User: The target is a bacterial acylphosphatase: MDLERRQVFYSGRVQGVGFRYTTRKIANNYAVTGFVQNLPDGRVELNVEGTTEELQAFLQAIDERLANCIRSTAVDRRPPTGEFHTFRIRH
The starting design is an 88-residue minibinder: SPEEEVARRKVALIGHNLAEAFSSPEDKRRLAELAERLAALSPEERERRFPALAREIFPPESAEVLVEANEPEPKLMASSVARAVALQ

Structure prediction before any mutation:
């Protein structure tokens, strides 16, 4: 199984609006692991692992569902670690 | 169904990650024991008994990994453990 990892930063009206909760609900429909958290600077950070196809579909679903909240998105490819066994909200 | 397809892909992912995390000979033995114990139970009992069985079979640190993985996907964990054993 060839895993990939994405680190994603969301900017816009993304905190205090249910963004993390909605992302976690979306993740239920995809084979992905990792976490989503608020950052002190007002952004939301997502770290997610899965196959390329699962990651692409998951990130597209987030973009479509939360388009009205997101002003910009920064995506970085990271080496996968396999360290996550679930997808959760991190505080 | 689409839901069953997602579940199968999740089992594959979780099983892969468990096989990587529990790769020593001792861990492989413990995963096989856990899989065997779960296979002897009904689906409802697998969900209910999983945390206690993990804690019985594994050292505390390893058991906590399994218990945490189980929490969001209790219906998938027996299959995921069986998958991990099959990969090893």
């Amino acid at each position: 199984m060839d895993l990939e990892r994405r680190q994603v930063f969301y900017s816009g009206r993304v905190q205090g609006v249910g963004f993390r909760y909605t992302t976690r609900k979306i993740a239920n429909n995809y084979a992905v692991t990792g976490f989503v958290q608020n950052l002190p600077d007002g952004r939301v950070e997502l770290n997610v692992e899965g196959t390329t196809e699962e990651l692409q579909a998951f990130l597209q679903a987030i973009d479509e569902r939360l388009a009205n909240c997101i002003r910009s998105t920064a995506v970085d490819r990271r080496p996968p670690t396999g360290e996550f066994h679930t997808f959760r909200i991190r505080h | 169904s689409p839901e069953e397809e997602v579940a199968r892909r999740k089992v594959a992912l979780i099983g892969h990650n468990l096989a990587e995390a529990f790769s020593s000979p001792e861990d492989k033995r413990r995963l096989a024991e856990l899989a065997e114990r779960l296979a002897a139970l009904s689906p409802e009992e697998r969900e209910r008994r999983f945390p206690a069985l993990a804690r019985e079979i594994f050292p505390p640190e390893s058991a906590e990994v399994l218990v945490e993985a189980n929490e969001p996907e209790p219906k998938l964990m027996a299959s995921s453990v069986a998958r991990a054993v099959a990969l090893q």
How does it sit?

Expert: Mostly along its first helix. Binder L13 lies against target L3, A31, V32 and T33, while H16 meets target M1 and L3. Binder R9 forms a salt bridge with target E54, and K10 and N17 hydrogen-bond to the target backbone at N28 and F84, respectively. Farther along the binder, V65 in helix 4 and P72 in a loop rest on target H85 and T86. All structures and changes in binding here come from calculation, not experiment.

User: In helix 4, A69 grazes target H85 and T86. What does A69M do?

Expert: It is predicted to weaken binding greatly. No reliable pose emerges, perhaps because a long side chain lacks room there.

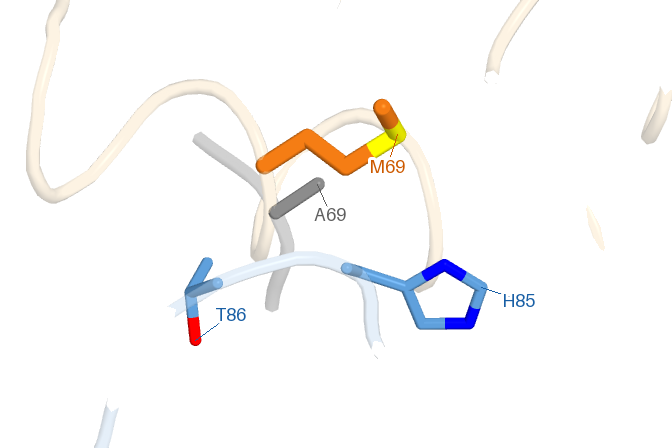
A69M near target H85 and T86, with the old side chain gray, the new one orange and target residues blue. Only one of the repeated predictions is pictured each time, with dashes for its possible hydrogen bonds; only those that persist from model to model count as bonds in the text.

User: What about R9D/K10E, replacing the side chains that reach target E54, N28 and A31?

Expert: This mutant badly underperforms in silico, and its placement is uncertain. Reversing both charges near acidic E54 plausibly brings repulsion, though neither edit is tested alone.

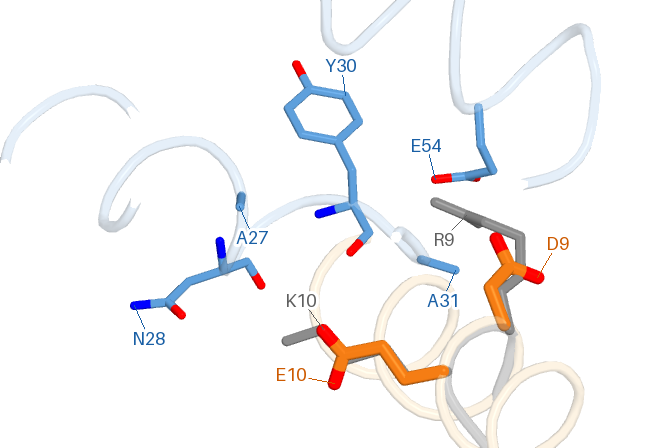
R9D/K10E overlaid on the earlier pose, near target N28, A31 and E54.

User: R9I/L13F changes that salt-bridging arginine and the leucine against target A31 to T33. How does it fare?

Expert: The calculation strongly disfavors it and finds no dependable pose. Isoleucine cannot form the salt bridge and phenylalanine may be too bulky, so either could be responsible.

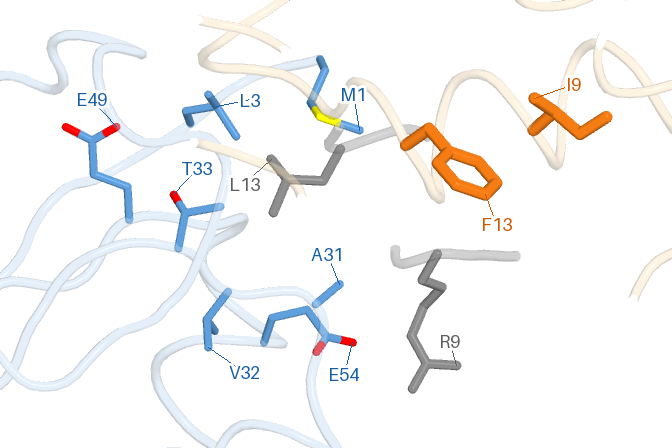
R9I/L13F overlaid on the earlier pose, near target L3, T33 and E54.

User: V6, in helix 1, rests against target N29. And V6L?

Expert: It is a better predicted binder and becomes the best design so far. Leucine keeps N29 and adds target Y30, probably because it reaches farther than valine.

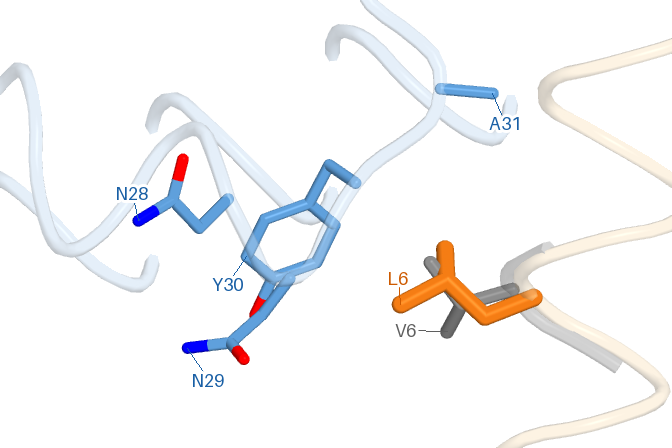
V6L beside target N29 and Y30.

User: What of L6I/A69L, at that leucine and the alanine near target H85?

Expert: Predicted binding is much weaker. I6 loses target Y30, L69 presses against H85, and binder N17 loses its backbone hydrogen bond. Isoleucine's earlier branching may shorten its reach, but the two edits cannot be separated.

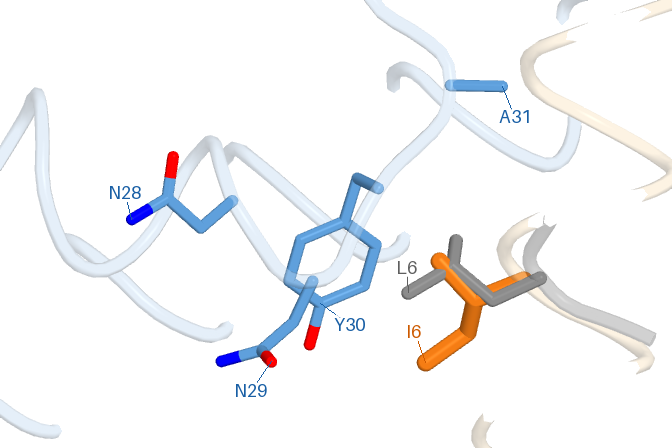
L6I beside target N29 and Y30.

User: E68, in helix 4, only brushes target T86. What happens with E68I?

Expert: It underperforms in silico. I68 lies against target R88, and binder L13 and N17 pick up target M1 and G82. Losing a negative charge near that arginine may outweigh the added contact.

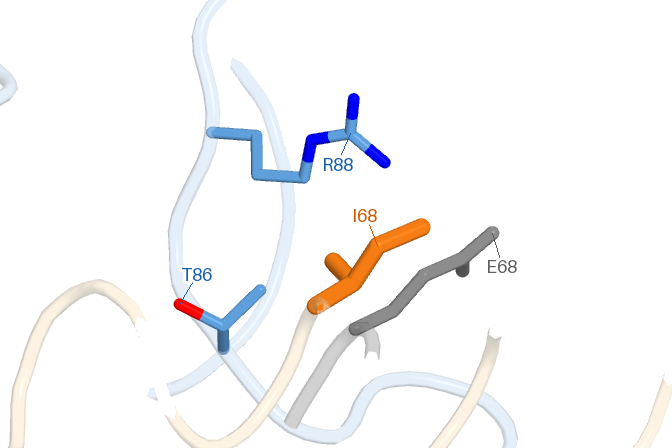
E68I near target T86 and R88.

User: And A12L/E68Q? Helix 1's A12 skims target M1, as E68 does T86.

Expert: Predicted binding is essentially unchanged, so neither edit is kept. L12 still skims M1, Q68 lightly meets T86 and R88, and binder N17 gains target G82. Polar glutamine may suit this spot better than isoleucine, though A12L could mask a cost.

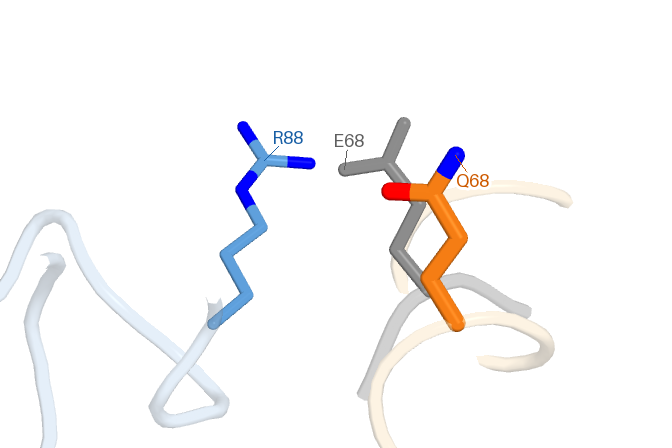
E68Q near target R88.

User: How does A69R fare, at the alanine bordering target H85 and T86?

Expert: It is a poorer predicted binder. R69 just reaches target R88, and binder N17 again gains G82. Like methionine, arginine may be too long here, and it also brings like charges together.

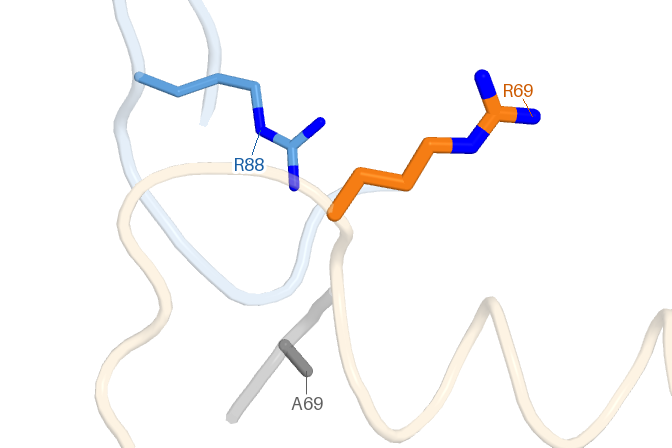
A69R near target R88, with the earlier binder overlaid on the new pose.

User: What does L13I do to the leucine touching target L3 and A31 to T33?

Expert: The calculation disfavors it heavily. I13 contacts M1 and L3 but loses A31 to T33, although binder N17 and L18 gain target G82 and H85. The two residues are isomers, so shape probably matters here beyond hydrophobicity.

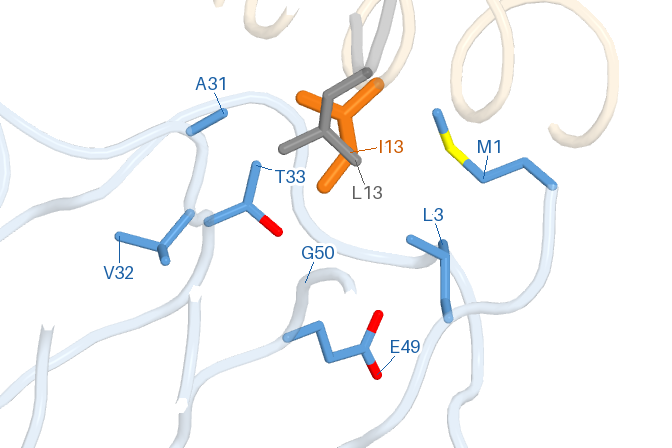
L13I among target M1, L3, A31, V32 and T33.

User: In helix 1, A12 grazes target M1 and E20 has no lasting contact. What about A12R/E20K?

Expert: This mutant outperforms in silico and is now the best design so far. R12 still grazes M1, K20 brushes target T81 and G82, and binder L13 and N17 gain M1 and G82. Those gains also occur with E68I, so they explain little. Added positive charge may help, but neither edit can be credited alone.

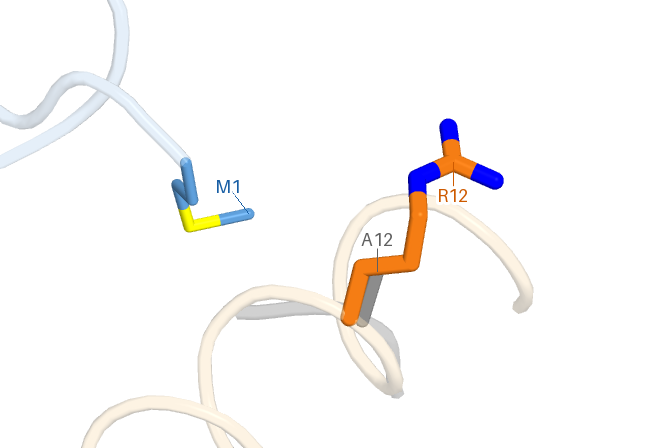
A12R beside target M1.

User: L13R/L18V changes the leucine spanning target M1, L3 and A31 to T33, plus one lightly touching H85. What follows?

Expert: It is a far poorer predicted binder, with no trustworthy pose. Putting a charge into a largely nonpolar patch is a likely cause, although L18V may contribute.

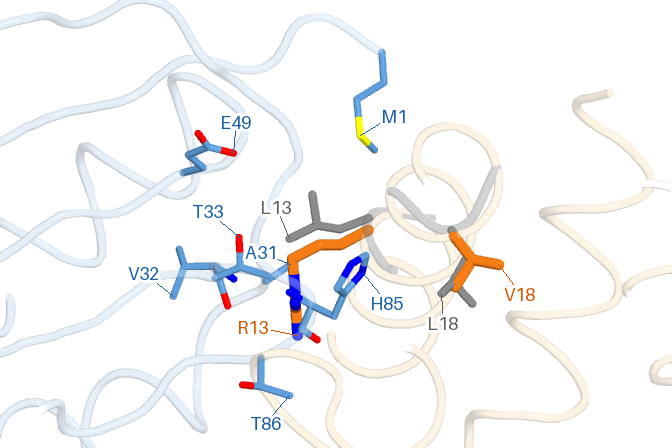
L13R/L18V overlaid on the earlier pose, near target A31, T33 and H85.

User: I14, in helix 1, makes glancing contact with target H85. And I14Y?

Expert: The edit is predicted to strengthen binding and joins the best design so far. Y14 settles against target T33, its broad ring probably covering strand surface that isoleucine misses.

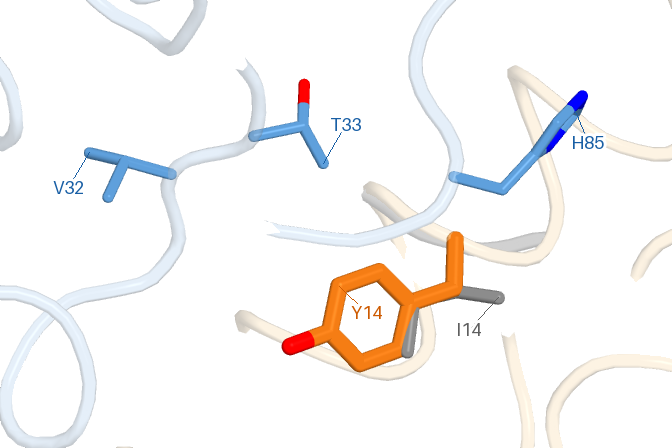
I14Y near target V32, T33 and H85.

User: What about L6H/V65F, where L6 meets target N29 and Y30, and V65 meets H85?

Expert: It underperforms by a wide margin in silico, leaving the pose unresolved. Histidine may be a poor substitute for leucine, or phenylalanine may crowd H85.

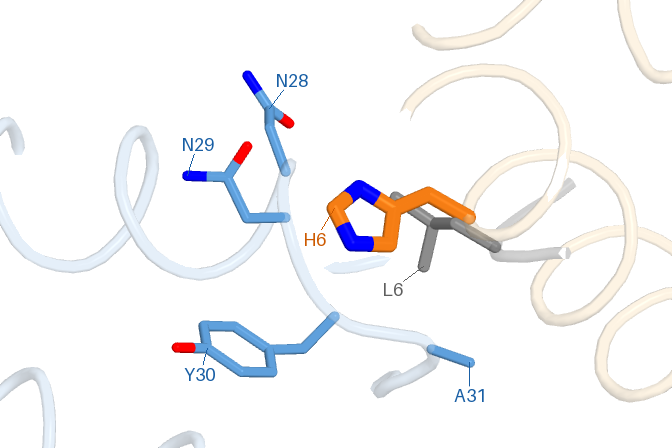
L6H near target N29 and Y30.

User: L6Y/K10W replaces the same leucine and the lysine bonded to target N28. What is predicted?

Expert: Much weaker binding, with no clear docking arrangement. Tryptophan is unlikely to reproduce lysine's hydrogen bond, and two large rings may not fit together here.

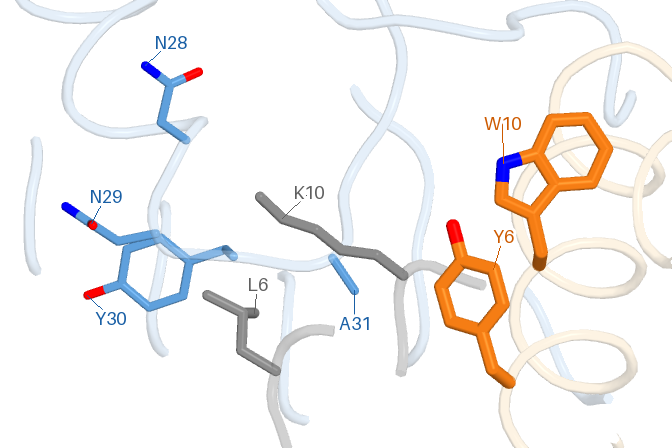
L6Y/K10W overlaid on the earlier pose, near target N28, Y30 and A31.

User: And L6F/A69E, with L6 on target N29 and Y30, and A69 now snug against H85?

Expert: It is strongly disfavored by the calculation, again without a credible pose. Both positions may resist extra bulk, though every ring tried at position 6 comes with another edit.

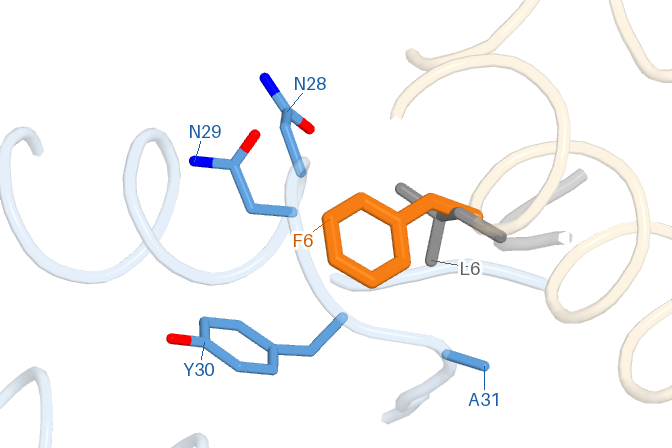
L6F near target N29 and Y30.

User: R12 only skims target M1. What does R12K do?

Expert: It performs about the same in silico, so R12 stays. K12 sits more closely against M1, but that contact seems to matter little, and the charge is unchanged.

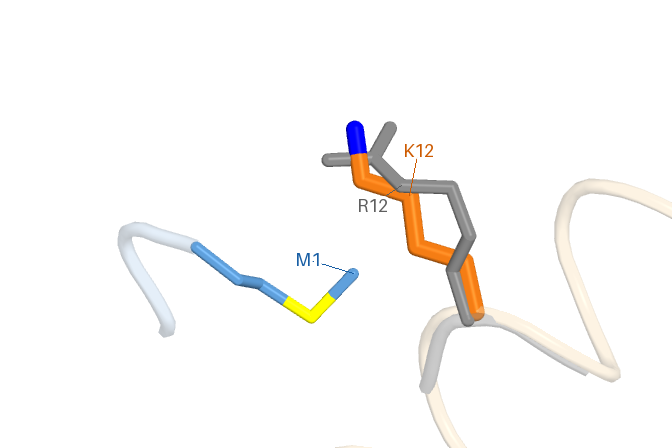
R12K beside target M1.

User: Which design is best overall, and what does this target want?

Expert: The one carrying V6L/A12R/I14Y/E20K, a far better predicted binder than the start: SPEEELARRKVRLYGHNLAKAFSSPEDKRRLAELAERLAALSPEERERRFPALAREIFPPESAEVLVEANEPEPKLMASSVARAVALQ

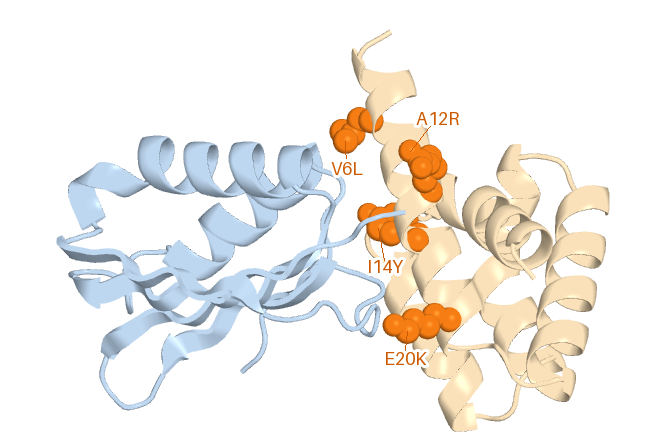
The final complex, with the target pale blue, the binder pale orange and the changed side chains as orange spheres.

Its interface is confidently modelled, with binder K20 now hydrogen-bonding to the backbone of target T81 and binder E68 forming a salt bridge with target R88.

The predictions favor close-fitting side chains along helix 1: leucine at 6 for target N29 and Y30, leucine at 13 for L3 and A31 to T33, and tyrosine at 14 for T33. They favor keeping binder R9 opposite target E54, K10 and N17 for backbone hydrogen bonds, and positive residues at 12 and 20, supported only as a pair. In helix 4, they favor a polar or acidic residue at 68 and a small one at 69.

They argue against isoleucine at 13 or 68 and long side chains at 69. On the weaker evidence of combined edits, they also disfavor acids at 9 and 10, rings at 6 or 65, and bulk or charge at 13.